The target is a bacterial ferredoxin: MAYVITDLCTLCGACVEVCSVECIAEGDEQYYINPEKCIDCGSCYEECSSEAIFSEQDLPADKHGFLYENTNFFLKLLFLRHE

The starting binder is an antibody Fv: VH: QVQLQESGPGLVKPSETLSLTCSISGVSISRYLWSWIRQSPGKGLEWIGYIFLSGETNYNPSLKSRLTISVDTSKNQFSLKITSVTAADTAVYYCASILLQGDNLVVYWGQGTPVTVSS VL: EIVLTQSPATLSVSPGGRASLSCRASQSVEDLLSWYQQKPGQAPRLVIYGASNRETDISPRFSGSRSGTDFNLTISRMQSGDFAVYFCQQNFDLPFTFGQGTKLEIK

Folding the sequences together gives this model.
């Protein structure tokens, strides 16, 4: 289980500063969590003032697609050309 | 332990449809990038296409008009179809997955399955 | 499409020796270049991704480098398991393409 950043993100960056495993990276439109590094601690969720971050269990149904977009960001970063 | 296994007919008649399935164990298909590659003496290794479960697909333009890659999450499988095959489609077909393991890229390949297009 | 030209086609190296394999891209692929190892009857195995990043459990005897559109794979202190065919692959632009391979064989 991991936390997920959604399109409610305002790019403030507070989540990066509190992540003890450094699993959060900035994209063009939002920050993203690497779910393979996340330890499910919730610090990023507690720090996010735009309330953009959810545990996988609490992820709203209309935001479910962001579960895949957080993973896909890191796969694309390592394997594919980013524009 | 992640394992991928290709299956399908090894012989396909010209003009018919090549249809292969990749069965996945040790990981859910739902999270990663899934890909088909083929290898022939004439063309070497040739990338066919990939699919993210998010629905994003990219196909090799030379095959795009004949090509379908699809996912069946309930069976933990993804598939390849190539219509209107010719001898140029004779190859060993591989499925592959591209995953994250921590900060690292990891790639798993199936064993490969030979497909011959012949009358 | 981007053509990857590998050289030499065949390279003979004594065990314990050093091999240097070349891959030249027809245009810039940035660092999006991978190296695969393939033994007879087996699928390819990723060795290097992102020009220079070793895959998990790949010996530090394997090293990848880039100079512009020229990429090299170097293998030091060759062991019996290193003799195989090596392919480069770019994932910069569609279609993704592979080189034709360099066969690394025992001298």
């Amino acid at each position: 289980m991991a936390y997920v950043i959604t399109d409610l993100c305002t790019l403030c960056g507070a989540c990066v500063e509190v992540c003890s495993v450094e699993c959060i990276a900035e994209g063009d439109e939002q920050y993203y969590i690497n779910p393979e590094k996340c330890i499910d601690c919730g610090s990023c969720y507690e720090e996010c003032s735009s309330e953009a971050i959810f545990s996988e269990q609490d992820l709203p149904a209309d935001k479910h697609g962001f579960l895949y977009e957080n993973t896909n960001f890191f796969l694309k970063l390592l394997f594919l050309r980013h524009e | 332990q992640v394992q991928l296994q290709e299956s399908g007919p090894g012989l396909v008649k010209p003009s018919e449809t090549l249809s292969l399935t990749c069965s996945i164990s040790g990981v859910s298909i739902s999270r990663y990038l899934w890909s088909w590659i083929r290898q022939s003496p004439g063309k070497g290794l040739e990338w066919i296409g990939y699919i993210f479960l998010s629905g994003e697909t990219n196909y090799n333009p030379s095959l795009k008009s004949r090509l379908t890659i699809s996912v069946d999450t309930s069976k933990n499988q993804f598939s390849l179809k190539i219509t209107s095959v010719t001898a140029a489609d004779t190859a060993v077909y591989y499925c592959a997955s591209i995953l994250l393991q921590g900060d690292n890229l990891v790639v798993y390949w199936g064993q490969g399955t030979p497909v011959t297009v012949s009358s | 499409e981007i053509v990857l030209t590998q050289s030499p086609a065949t390279l003979s190296v004594s065990p314990g020796g050093r091999a240097s394999l070349s891959c030249r891209a027809s245009q810039s692929v940035e660092d999006l270049l991978s190296w695969y190892q393939q033994k007879p009857g087996q699928a390819p195995r990723l060795v290097i991704y992102g020009a220079s990043n070793r895959e998990t459990d790949i010996s530090p005897r394997f090293s990848g480098s880039r100079s512009g559109t020229d990429f090299n794979l170097t293998i030091s202190r060759m062991q019996s398991g290193d003799f195989a065919v090596y392919f480069c692959q770019q994932n910069f632009d569609l279609p993704f393409t592979f080189g034709q391979g360099t066969k690394l064989e025992i001298k």

Residues are numbered sequentially along each chain; those marked heavy or light are the binder's, and all others are the target's. The site spans the N34–K37 loop, E56, a helical stretch through N72, L75 and F79, and the tail around L80 and R81. Every structure and outcome here is computed rather than measured. Each mutant is built on and compared with the incumbent, the best design so far.

## Mutant 1

What does heavy Y50->H + heavy G102->N do?

Result: Computed binding goes down. Heavy Y50 lay against L80, and the heavy G102 backbone hydrogen-bonded to N34. The mutant cannot be placed reliably on the target, so its contacts offer no explanation. The starting design stays.

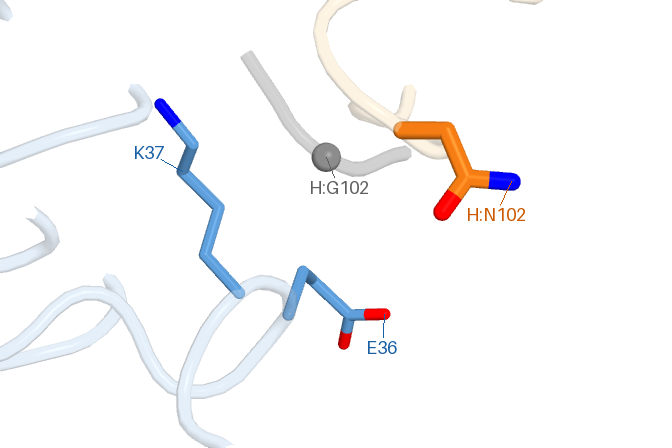
Heavy G102->N near E36 and K37, with old side chains gray, new ones orange and target residues blue. These views use one predicted model apiece and draw its polar contacts as dashes; some don't hold up in repeat predictions, and the text doesn't count them.

## Mutant 2

How does heavy Y32->Q + heavy I98->V fare?

Result: The modelled interface improves, and both substitutions are kept. In CDR-H1, heavy Q32 gives up the tyrosine's hydrogen bond to E36 and only grazes T71 and L75. In CDR-H3, heavy V98 still meets F79. Heavy S30 now reaches L67 and heavy R31 reaches T71, so CDR-H1 may sit better against the helix.

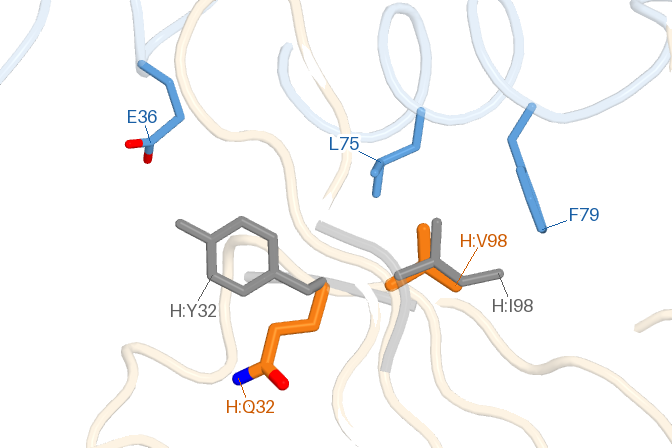
Heavy Y32->Q + heavy I98->V with E36, L75 and F79.

## Mutant 3

What follows from light E55->A + light N91->T?

Result: Computed binding falls, and the incumbent stands. Light position 55 has no lasting target contact either way. Light T91, in CDR-L3, touches F79 as the asparagine did and adds a hydrogen bond to its backbone. Heavy S30 loses L67, but other contacts form, leaving the decline unexplained.

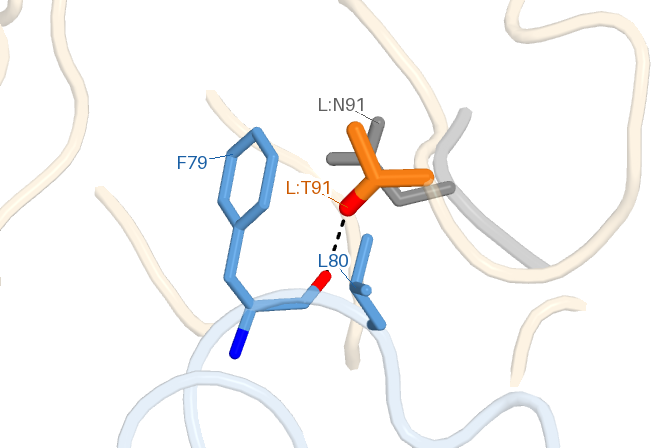
Light N91->T beside F79 and L80.

## Mutant 4

What is the effect of heavy W34->L?

Result: Computed binding goes up, making this the incumbent. Neither side chain holds a target contact. Neighboring heavy L33 gains L80 while heavy S30 loses L67, suggesting that the smaller residue acts indirectly, by resettling CDR-H1.

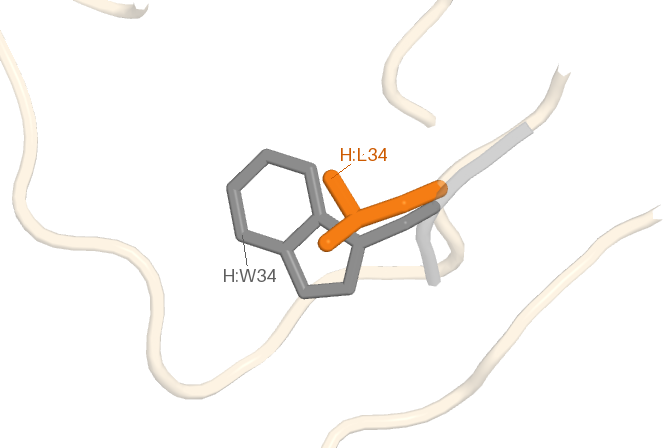
Heavy W34->L, with no target residue near enough to draw.

## Mutant 5

What happens with light N91->D?

Result: The modelled interface deteriorates sharply, and the substitution is dropped. The aspartate still touches F79, but the hydrogen bond to that residue's backbone gives way to a main-chain bond with L80. Heavy L33, heavy F52 and light L32 all lose L80, despite a new salt bridge from light E30 to R81. A carboxylate normally cannot donate a hydrogen bond as an amide does, and is probably costly to bury here.

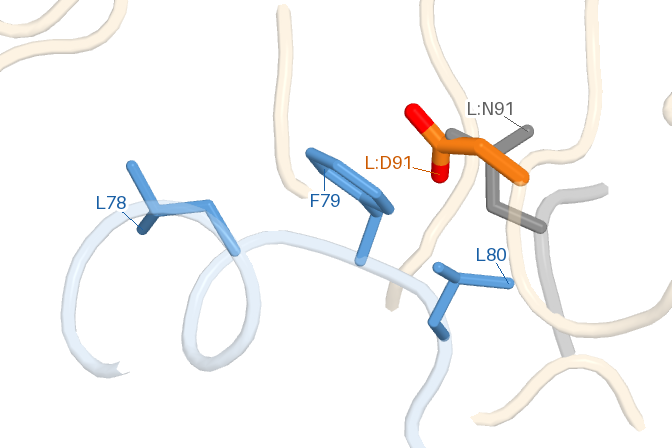
Light N91->D among L78, F79 and L80.

## Mutant 6

Where does light L32->Y + light S34->P lead?

Result: The modelled interface improves, and both CDR-L1 substitutions are carried forward. Light Y32 adds F79 to the leucine's contacts with L80 and R81, and light P34 rests against F79, which the serine hardly reached. Heavy V107 also gains F79 and light N91 engages L80 and the R81 backbone, though heavy F52 loses L80. Together, the two rings plausibly enclose the hydrophobic F79 more fully.

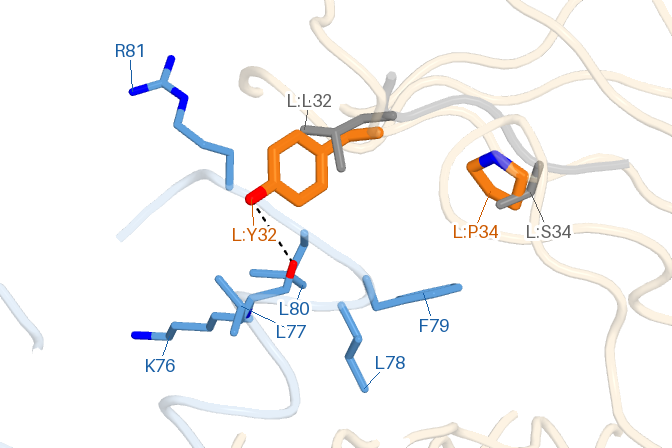
Light L32->Y + light S34->P around F79, L80 and R81.

## Mutant 7

What comes of heavy F52->E + heavy G102->L?

Result: Computed binding drops steeply, so neither is kept. Heavy F52 covered N72, L75 and K76. The glutamate bonds to N72 and pairs with K76, but heavy S54 and heavy E56 lose those same interactions. Heavy L102 keeps the backbone bond to N34 and touches K37. The glutamate may merely displace existing partners while uncovering L75, though the leucine could share the blame.

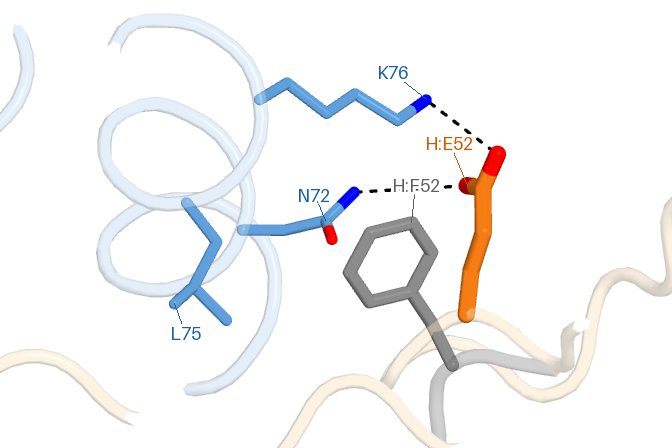
Heavy F52->E facing N72, L75 and K76.

## Mutant 8

How does the design respond to heavy R31->N + heavy L100->F?

Result: There is a large fall in computed binding, and the incumbent remains. Heavy N31 retains T71 but loses P35 and the arginine's salt bridge to E56. Heavy F100 trades T71 for L78, while heavy G102 and heavy D103 lose their bonds to N34 and K37. Both the missing charge and a bulkier CDR-H3 could contribute.

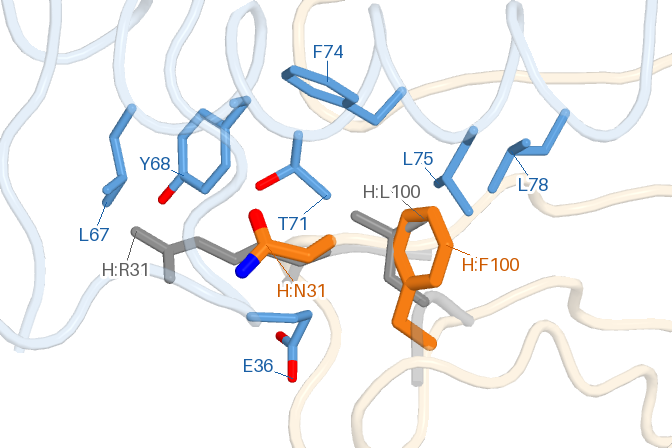
Heavy R31->N + heavy L100->F near E36, T71, F74, L75 and L78.

## Mutant 9

What does heavy S54->L + light N91->S bring?

Result: The modelled interface deteriorates, and the pair is discarded. Heavy L54 exchanges a hydrogen bond to N72 for contact with Y68. Light S91 preserves the asparagine's hydrogen bonds but no longer nestles against F79, and heavy V107 and light Y49 also lose that ring. Looser enclosure of F79 is a possible cause.

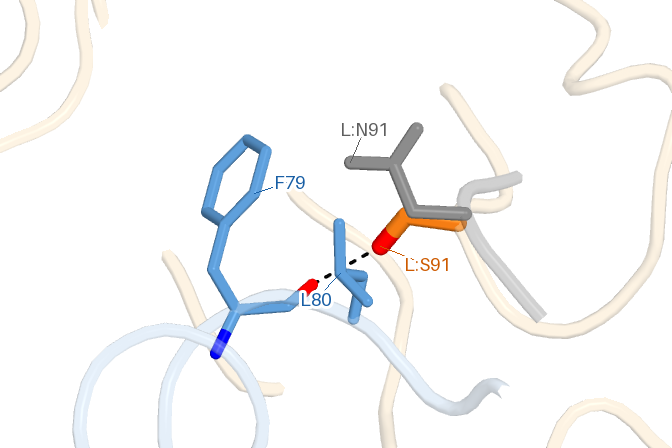
Light N91->S next to F79 and L80.

## Mutant 10

How does light Y32->F + light Y49->R turn out?

Result: Computed binding goes down, leaving the incumbent in place. Light F32 touches the same residues as the tyrosine. At framework position 49, arginine replaces aromatic contact with L78 and F79 by a hydrogen bond to the L78 backbone, and light P34 loses F79. That bond may be poor compensation for nonpolar cover.

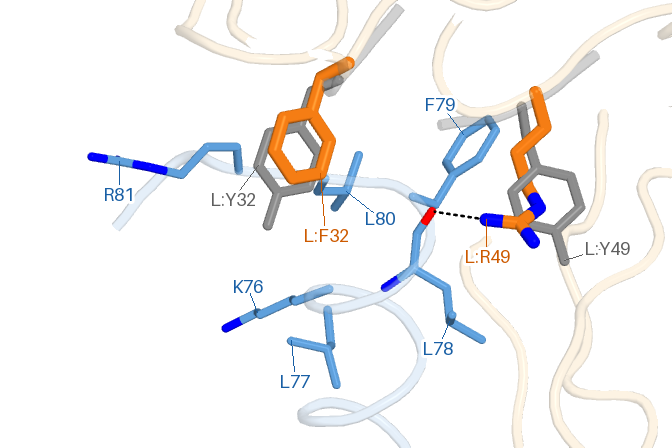
Light Y32->F + light Y49->R around L78, F79, L80 and R81.

## Mutant 11

What does light F96->I do?

Result: Computed binding is essentially unchanged, and the incumbent is retained. The isoleucine only brushes L80, where the phenylalanine sat firmly, and light Y49 loses F79. Heavy F52 regains L80, perhaps offsetting this.

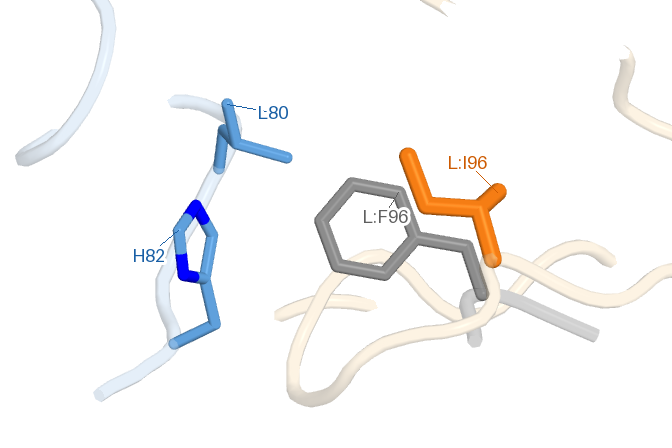
Light F96->I near L80 and H82.

## Mutant 12

What is the outcome of heavy L33->F + light Y32->F?

Result: The modelled interface worsens, so neither is adopted. Both positions keep F79 and L80, and light F32 keeps R81. Light L94 loses H82, while heavy R31 gains a salt bridge to E36. These shifts give no clear reason.

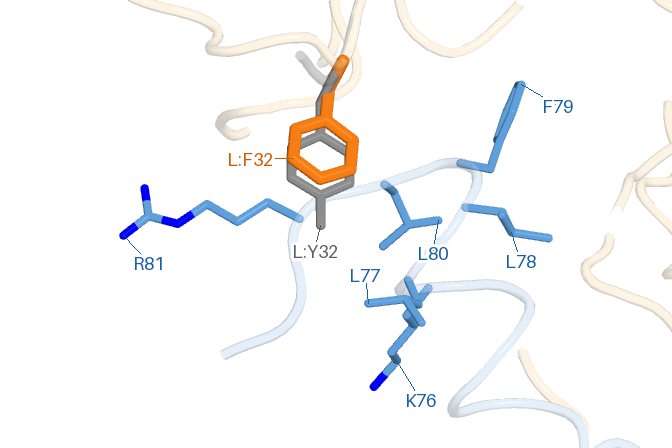
Light Y32->F beside F79, L80 and R81.

## Mutant 13

What happens with heavy L100->F + light D93->G?

Result: Computed binding goes down markedly, and the incumbent holds. Light position 93 makes no steady contact before or after. Heavy F100 again swaps T71 for L78, and heavy G102 again loses N34. The repetition suggests that the ring crowds CDR-H3 away from the target loop, although it is never tested alone.

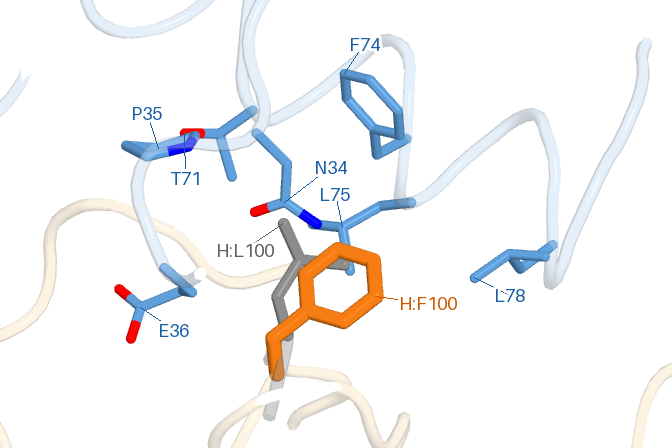
Heavy L100->F among N34, E36, T71, F74, L75 and L78.

## Mutant 14

How does heavy S54->G + light F92->L compare?

Result: The modelled interface holds about level, and the pair is not taken up. Glycine forfeits the serine's hydrogen bond to N72, but the heavy L53 backbone supplies one, possibly compensating. Light L92 meets R81 as the phenylalanine did.

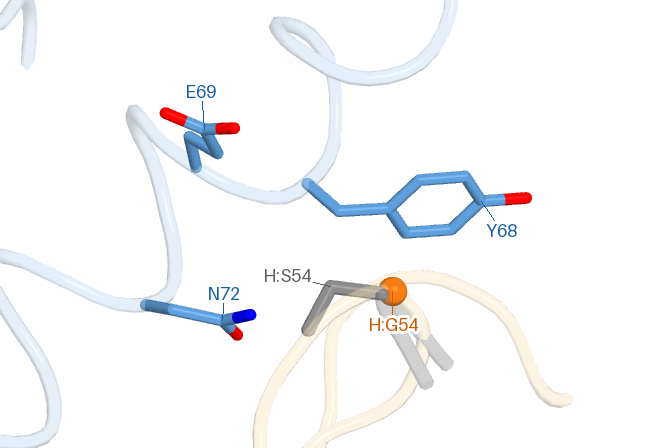
Heavy S54->G near Y68, E69 and N72.

## Mutant 15

What follows from light Y32->F + light P34->S?

Result: Computed binding declines, and both are set aside. Light F32 keeps the tyrosine's contacts, but light S34 scarcely reaches F79. Heavy V107 loses F79 too, and light N91 loses its bond to that residue's backbone. Proline probably helps shape this pocket, yet every mutant with light F32 fares worse, so the tyrosine hydroxyl may also matter.

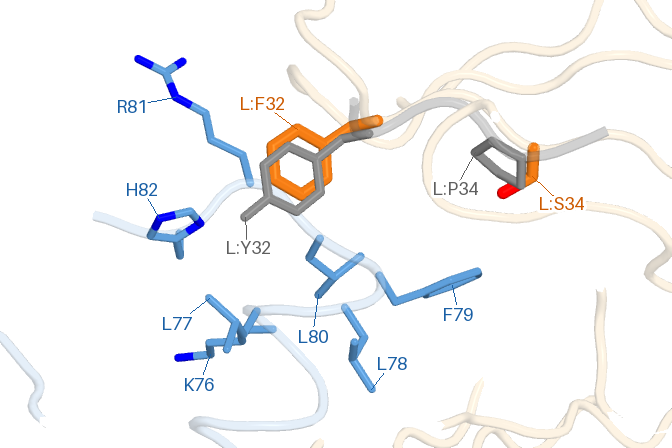
Light Y32->F + light P34->S around F79, L80 and R81.

## What the target favors

The best design is mutant 6, carrying heavy Y32->Q + heavy W34->L + heavy I98->V + light L32->Y + light S34->P: VH: QVQLQESGPGLVKPSETLSLTCSISGVSISRQLLSWIRQSPGKGLEWIGYIFLSGETNYNPSLKSRLTISVDTSKNQFSLKITSVTAADTAVYYCASVLLQGDNLVVYWGQGTPVTVSS VL: EIVLTQSPATLSVSPGGRASLSCRASQSVEDYLPWYQQKPGQAPRLVIYGASNRETDISPRFSGSRSGTDFNLTISRMQSGDFAVYFCQQNFDLPFTFGQGTKLEIK

Its computed binding is far above that of the start, and its interface is predicted with moderate confidence.

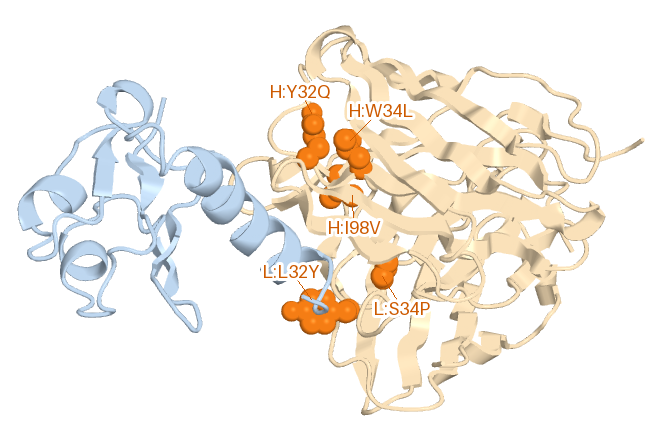
The final complex, with the target pale blue, the binder pale orange and the side chains that differ from the start as orange spheres.

The predictions favor a largely nonpolar enclosure for F79 and L80: aliphatic heavy L33, V98, L105 and V107, aromatic heavy Y50, light Y32 and light Y49, and compact light P34. Light N91 adds a neutral amide that bonds to the target backbone. Along the helix they favor aromatic heavy F52 and a leucine at heavy 100, both over L75. Polar contacts complete the site, with heavy R31 pairing with E56, heavy E56 with K76, heavy D103 with K37, and the heavy G102 backbone bonding to N34.

Leucine is preferred to tryptophan at heavy 34, away from the target, while heavy 54, light 92 and light 96 appear to tolerate smaller residues. The clearest thing to avoid is aspartate at light 91. Paired substitutions also argue, less directly, against phenylalanine at heavy 100 or light 32, replacing heavy G102, and trading the rings at heavy 52 or light 49 for charges.